Designing a minibinder for a Sphingomonas heptosyltransferase

The target is ADP-heptose:LPS heptosyltransferase from Sphingomonas, possibly a single domain of it: MTIIVAPFSNSDIRDWPAEHFAAAIGHLADAWPGRIRVIGTANQRLRARDIVRQHDPDRVSNECGRIAWPQVVRELEAATCVIGNNSGVAHLAGRFGVPTLCVFSGSHQRLEWRPLGTSVVTLTRSIGCSPCHFDHGSSCPFDKACLRLITPRLVADTALALIAERARATAADAATPAQQELA

The starting design is a 66-residue minibinder: QRRRERERAERRLEVVERVVERNEEEDAPDDGDDDLDPLIIYVPVGEDDSDMRTLYVLNRRRRRRQ

Co-folded model of the target and the binder:
Amino acid sequence: MTIIVAPFSNSDIRDWPAEHFAAAIGHLADAWPGRIRVIGTANQRLRARDIVRQHDPDRVSNECGRIAWPQVVRELEAATCVIGNNSGVAHLAGRFGVPTLCVFSGSHQRLEWRPLGTSVVTLTRSIGCSPCHFDHGSSCPFDKACLRLITPRLVADTALALIAERARATAADAATPAQQELA
Amino acid sequence: QRRRERERAERRLEVVERVVERNEEEDAPDDGDDDLDPLIIYVPVGEDDSDMRTLYVLNRRRRRRQ
């Protein structure tokens, strides 16, 4: 049982702060017994170190640059839950029907870009400057408040709720009378 | 099966909404009214844009003395 965290995107204005990911992972590790794996490209490995290094390495691991794309695809399909920004990983997880929580910047609130699928929940916060259309975090005069105000506890609690609801739905399907099998 | 999927989506929405409301009440600043920035939650109930059941715009910051 694995939670996959994909914390990075193509543009740092869209990245939820590394310390928020680290705190959310801590909340998840406290409440959920499985593995938490951070994925990304090789050049993101040092940035991911800041997210994972304060956690138990038997529970939380930095996989950036260690998993080839075909294996990433397979592991996303088998994941218990995926947490990330607006990224290709979140879009792929949504297509597999995996419970997915996407944290969305207020800089470009564009609904057509959100990951699709009935198992995808997207959190964003509309603040007075949204949409600012900046491409870099250094351009933001508010220290990315739209992302900072999406708290680590909110993200962790929402992910745990999605995991629990999927588990209940799976148990309910297993208890369903044989009518489903006859169809 | 379509009815079962819609029922699951609605339960998912209720569960998420409860979590969000609890978290937002505890974290809200206590210094303004109706100036809070809403949290928006997209929980689709189908793959078609017309099947998206809820866009929640939560006005964060409810005064305890409503």

The site on the target takes in a strand from Val120 to Arg125, the loops on either side, and a helical surface that includes Leu154, Leu162 and Glu165. The starting design has no reliable placement against the target. All structures here are computed, so read every effect on binding as a prediction and not a measurement. Each mutant is built on the best design so far, called the working design, and compared with it.

1. R4L and V15I, both in the binder's first helix, leave predicted affinity about the same. One removes a positive charge and the other enlarges a hydrophobic side chain. The model cannot place the binder with confidence before or after, so there are no contacts to interpret, and we keep the starting design.

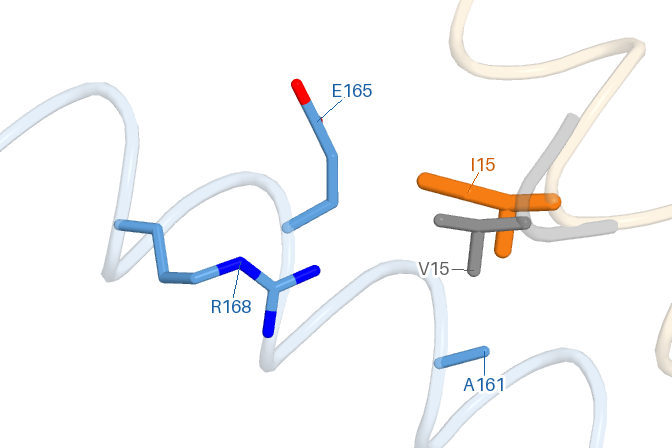
V15I with target residues Ala161, Glu165 and Arg168, showing the old side chain in gray, the new one in orange and the target's residues in blue. Each close-up shows one of several predicted models, with close polar atoms joined by dashes; the discussion ignores those that don't recur across predictions.

2. E24K and I40V make no appreciable difference to the score. Reversing a charge on the helix while trimming a side chain on the binder's first strand still yields no trustworthy pose. Neither mutation is kept.

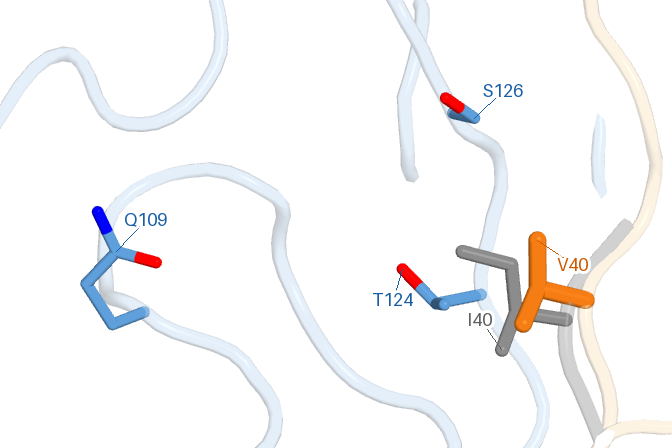
I40V with target residues Gln109, Thr124 and Ser126.

3. With R4E, predicted affinity holds level. This charge reversal near the start of the helix leaves the binder's placement uncertain, and it is set aside.

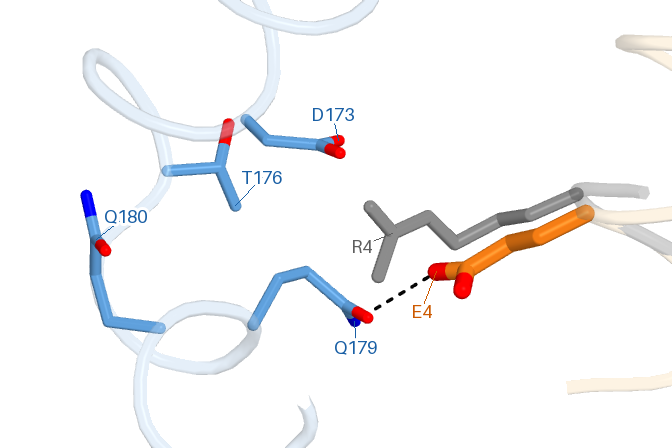
R4E with target residues Asp173, Thr176, Gln179 and Gln180.

4. E24S scores about the same as the working design. A small, neutral side chain does not settle the pose either, so Glu24 stays.

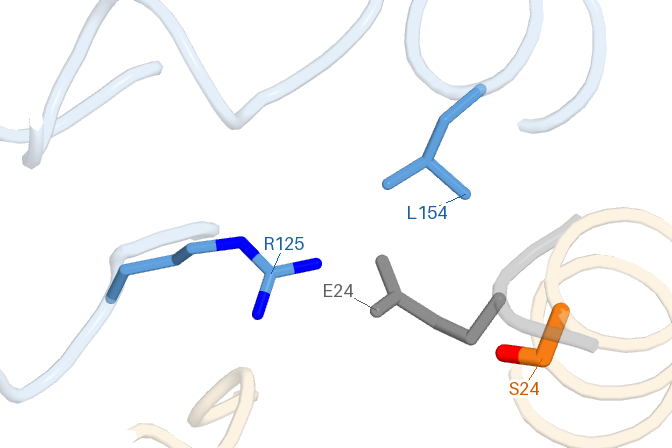
E24S with target residues Arg125 and Leu154.

5. P44N and M52F increase predicted affinity. The binder now has a defined pose. Asn44, on its first strand, hydrogen-bonds to the target's Arg114 and to the backbone of Pro115 and Gly117, while its own backbone pairs with Val120. Proline lacks both a backbone NH and a polar side chain, so it is poorly equipped for this job. On the binder's second strand, Phe52 lies against the target's Leu111 and Arg114. Either mutation could be responsible for the gain, and both enter the working design.

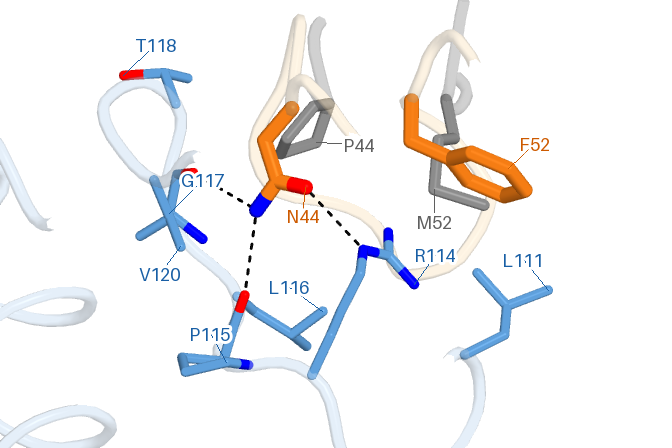
P44N and M52F with target residues Leu111, Arg114, Pro115, Gly117 and Val120.

6. L36M and D49L, both in binder loops, leave the score essentially unchanged. Leu36 only grazes the target around Ser126, and methionine makes no lasting contact. Leu49 gives up the salt bridge from Asp49 to the target's Arg114, but keeps the backbone hydrogen bond and rests against Glu112. The new packing may offset the lost charge pair. The mutant is not adopted.

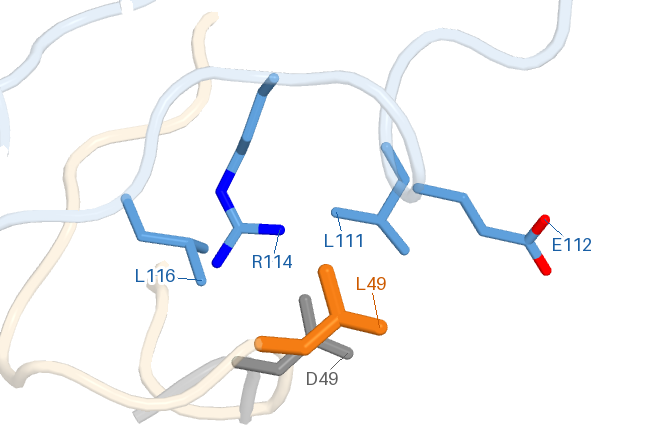
D49L with target residues Leu111, Glu112, Arg114 and Leu116.

7. P38L has little effect on predicted affinity. The binder's Pro38 packs against the target's Ser126 and shares a backbone hydrogen bond with it. Leucine loses the packing but preserves the bond, which suggests that the backbone matters more than the side chain in this loop position. Pro38 remains.

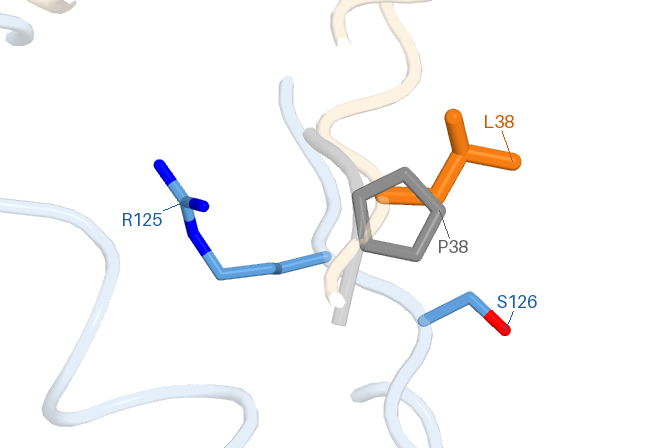
P38L with target residues Arg125 and Ser126.

8. The N23I and D37T mutant is superior by the score. On the binder's helix, Ile23 trades asparagine's hydrogen bonds to the target's Leu154 and Asp157 for packing against Arg153, Leu154 and Asp157. In the binder's loop, Thr37 keeps the backbone hydrogen bond to Arg125 and adds packing on Arg125 and Leu149. Both bring more nonpolar surface to a patch containing target leucines, a plausible source of the gain, though their shares cannot be separated. Both are carried forward.

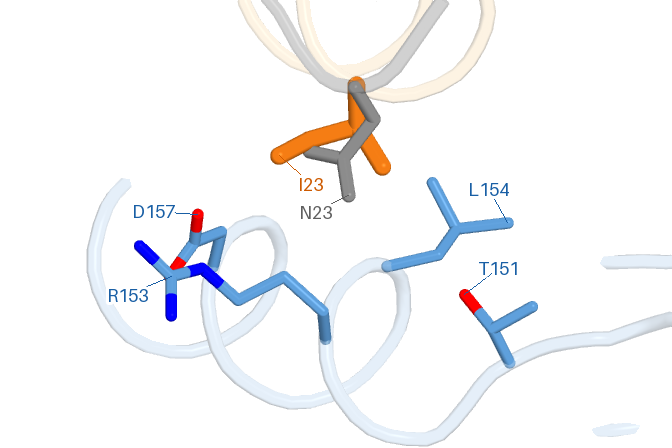
N23I with target residues Thr151, Arg153, Leu154 and Asp157.

9. D33I leaves predicted affinity where it was. Neither side chain makes a persistent contact from this binder loop, so the added hydrophobic surface seems to have nothing to cover. Asp33 stays.

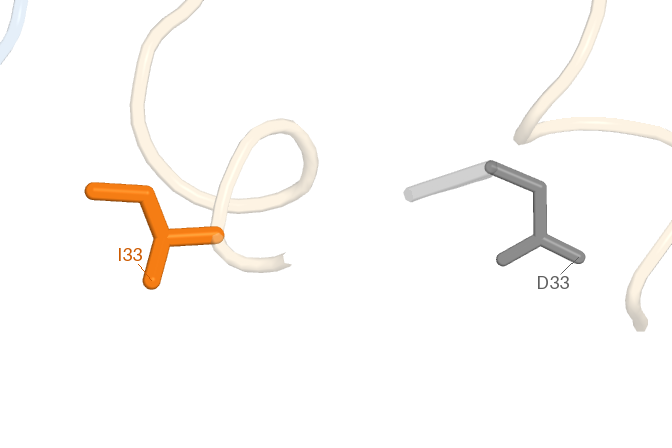
D33I, with the old binder laid onto the new pose and no target residue near enough to draw.

10. With P38L and N44P, predicted affinity decreases sharply. Pro44 still sits against the target's Gly117, Thr118 and Val120, but all of asparagine's hydrogen bonds are gone, including the backbone pairing with Val120. The binder's helix also loses its contacts from Arg11 and Val15 to Glu165. Leu38 keeps its bond to Ser126 and was tolerated alone in an earlier background, making N44P the likely cause. The mutant is discarded.

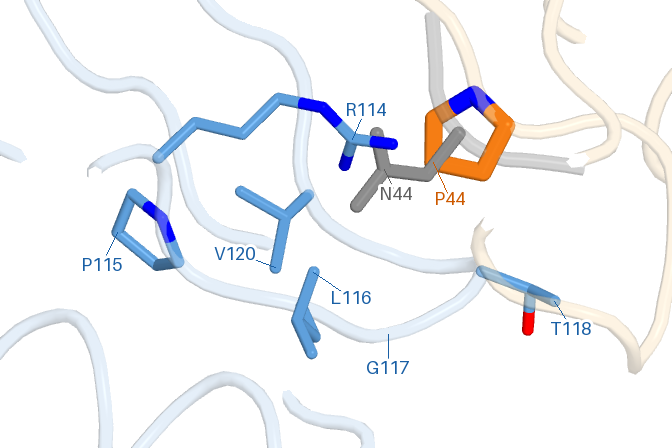
N44P with target residues Arg114, Pro115, Gly117, Thr118 and Val120.

11. R12F and L36F increase predicted affinity. The binder's Arg12 hydrogen-bonds to the backbone of the target's Thr118 and packs on Ser119 and Leu162. Phe12 gives up the bond but covers a wider patch, adding Pro99, Glu165 and Arg166. A broad ring may suit the nonpolar surfaces of these residues better than a charged group does. Phe36, like leucine, only brushes Ser126, so the contacts point to Phe12 without proving it. Both join the working design.

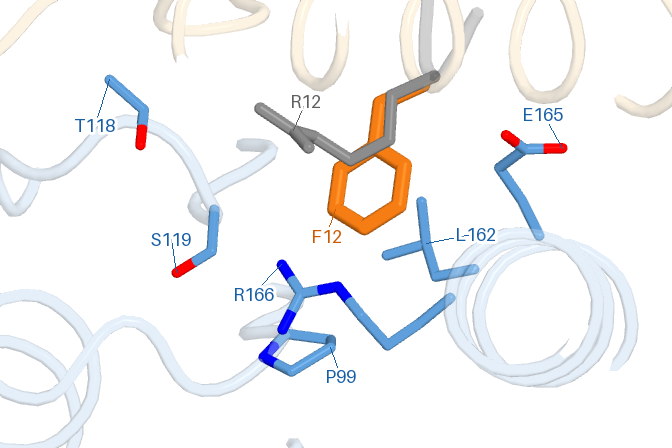
R12F with target residues Pro99, Ser119, Leu162, Glu165 and Arg166.

12. The R11H and N44Y mutant is far inferior by the score. On the binder's helix, His11 replaces a salt bridge to the target's Glu165 with hydrogen bonds to Glu165 and Arg168. Tyr44 merely leans on Arg114, losing the hydrogen bonds to the target loop and to Val120, and the binder's Asp49 loses its backbone bond to Arg114. The bulky ring probably cannot fit as asparagine does, although His11 may share the blame. Neither is retained.

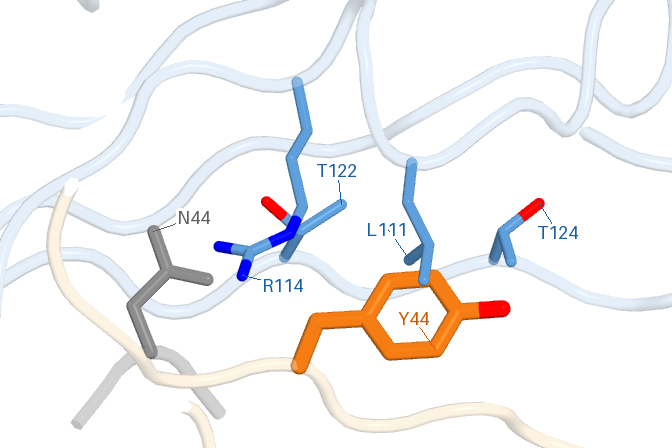
N44Y with target residues Leu111, Arg114, Thr122 and Thr124, with the old binder laid onto the new pose.

13. Predicted affinity decreases with Y42F and N44K, both on the binder's first strand. Phe42 keeps the backbone pairing with the target's Thr122, but packs on Trp113 in place of Arg110, Leu111 and Arg114. Lys44 lies along Pro115, Gly117 and Thr118 without making asparagine's hydrogen bonds. Either loss could matter, and the working design stands.

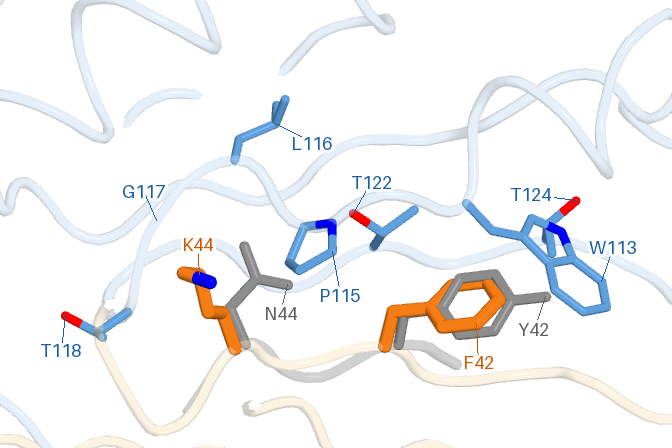
Y42F and N44K with target residues Trp113, Pro115, Gly117, Thr118 and Thr122.

14. I41V with N44Q scores about even with the working design. The binder's Val41 packs on the target's Leu123, as isoleucine does. Gln44 retains an amide and still hydrogen-bonds to the backbone of Gly117, though the bonds to Arg114, Pro115 and Val120 disappear. The longer amide may be a partial substitute, or the two mutations may offset each other. The pair is not carried forward.

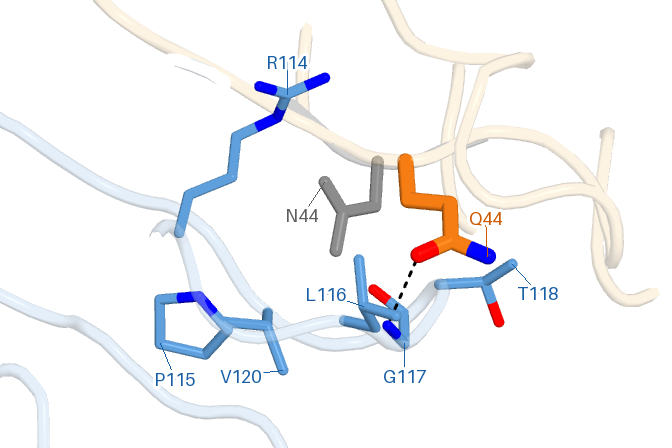
N44Q with target residues Arg114, Pro115, Gly117 and Val120.

15. F12V and D51S decrease predicted affinity. The binder's Val12 only just reaches the target's Val121, Leu162 and Glu165, where phenylalanine covers a broad patch. Position 51, in a binder loop, skims Arg114 with either side chain. Lost packing at position 12 is therefore the likelier explanation, suggesting that size matters there as well as hydrophobicity. Both mutations are dropped.

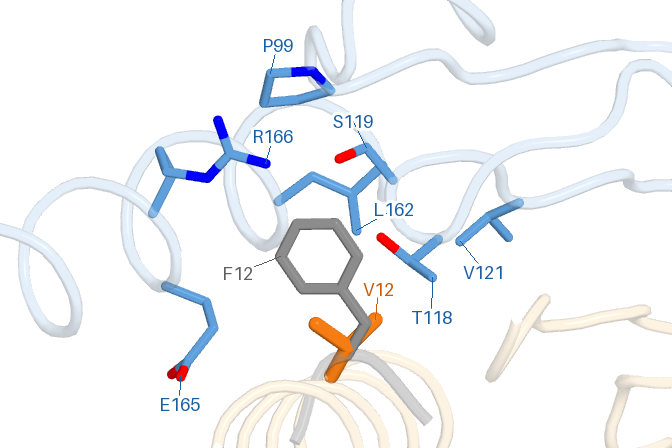
F12V with target residues Pro99, Ser119, Val121, Leu162 and Glu165.

16. N44L with F52Y is inferior by the score. Leucine is close to asparagine in size but has no polar group, and the binder's position 44 is left packing on the target's Gly117 with no hydrogen bonds. Tyr52 stays against Arg114 but loses Leu111, and the backbone bond from the binder's Asp49 to Arg114 goes too. Both mutations may contribute, and neither is kept.

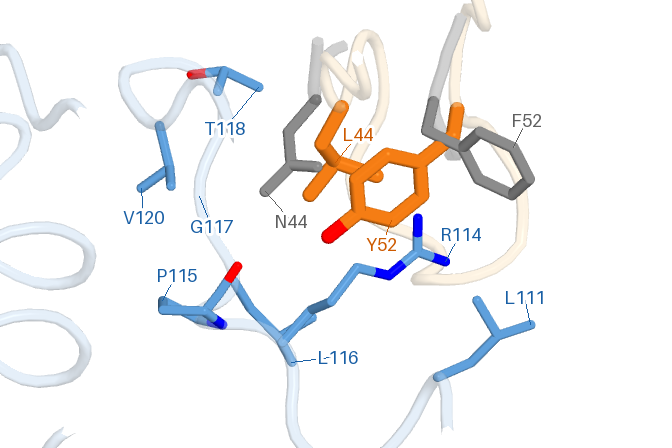
N44L and F52Y with target residues Leu111, Arg114, Gly117 and Val120.

17. N44W decreases predicted affinity. Tryptophan makes only glancing contact with the target's Val120 and none of asparagine's hydrogen bonds. Farther along, the binder's Pro38 and Ile40 lose their packing on Ser126. This single mutation is direct support for the idea that position 44 prefers a compact hydrogen-bonding group to bulk. Asn44 stays.

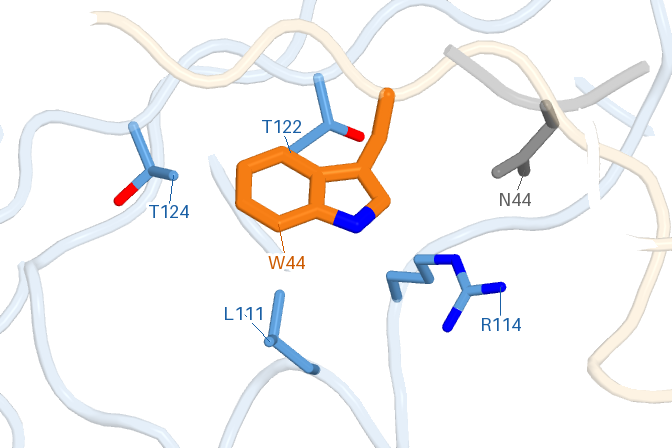
N44W with target residues Leu111, Arg114, Thr122 and Thr124, with the old binder laid onto the new pose.

18. I41V on its own increases predicted affinity. The binder's position 41 packs on the target's Leu123 either way, so the local contact does not explain the gain. The helix may settle differently: the binder's Phe12 gains Val121 while leaving Pro99 and Glu165, and Val19 replaces Val16 against Thr158. The result also suggests that N44Q carried a cost that hid this benefit in mutant 14. Val41 enters the working design.

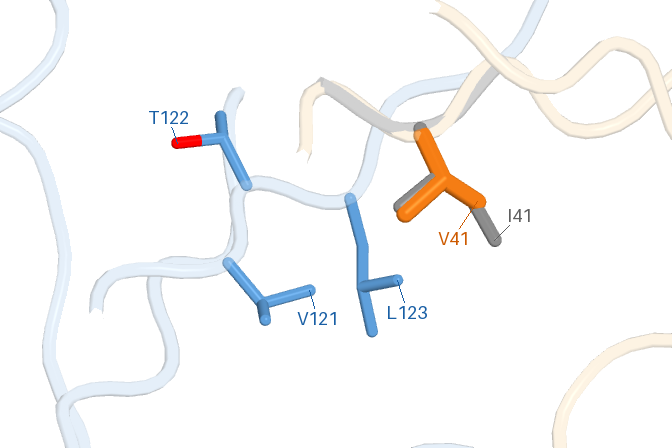
I41V with target residues Val121, Thr122 and Leu123.

The best design overall carries R12F, N23I, L36F, D37T, I41V, P44N and M52F. It is far superior to the start by the score, and its interface is modeled with confidence.

Its sequence is: QRRRERERAERFLEVVERVVERIEEEDAPDDGDDDFTPLIVYVNVGEDDSDFRTLYVLNRRRRRRQ

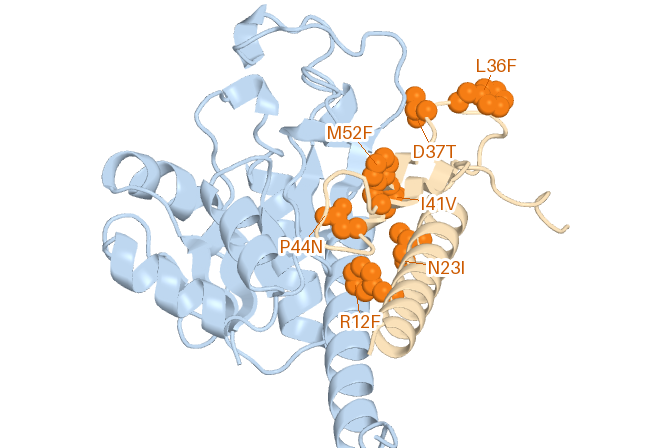
The final complex, with the target in pale blue, the binder in pale orange and the side chains that differ from the start as orange spheres.

For this target, the predictions favor a binder that pairs with the exposed strand, with backbone hydrogen bonds from binder positions 38, 40, 42 and 44 to the target's Ser126, Thr124, Thr122 and Val120. The clearest side-chain preference is asparagine at 44, whose short amide engages Arg114 and the backbone of the target loop. Glutamine appears to be only a partial replacement, and every mutant with proline, lysine, leucine or an aromatic residue in place of Asn44 is inferior. Nearby, the favored design keeps Tyr42 and Phe52 against the target's Leu111 and Arg114, and uses valine at 41 against Leu123.

On the binder's helix, the predictions favor a large hydrophobic residue at 12, facing the target's Val121 and Leu162, and disfavor shrinking it to valine. They also favor nonpolar packing from Ile23 and the loop residue Thr37 around the target's Leu154 and Leu149. The preferences at 12, 23, 37, 42 and 52 all rest on paired mutations, so they are less certain. Salt bridges border the modeled interface, including binder Arg11 to target Glu165 and binder Asp49 to target Arg114, though the latter seems replaceable. Adding hydrophobic bulk where the binder does not reach the target, as at position 33, brings no predicted benefit.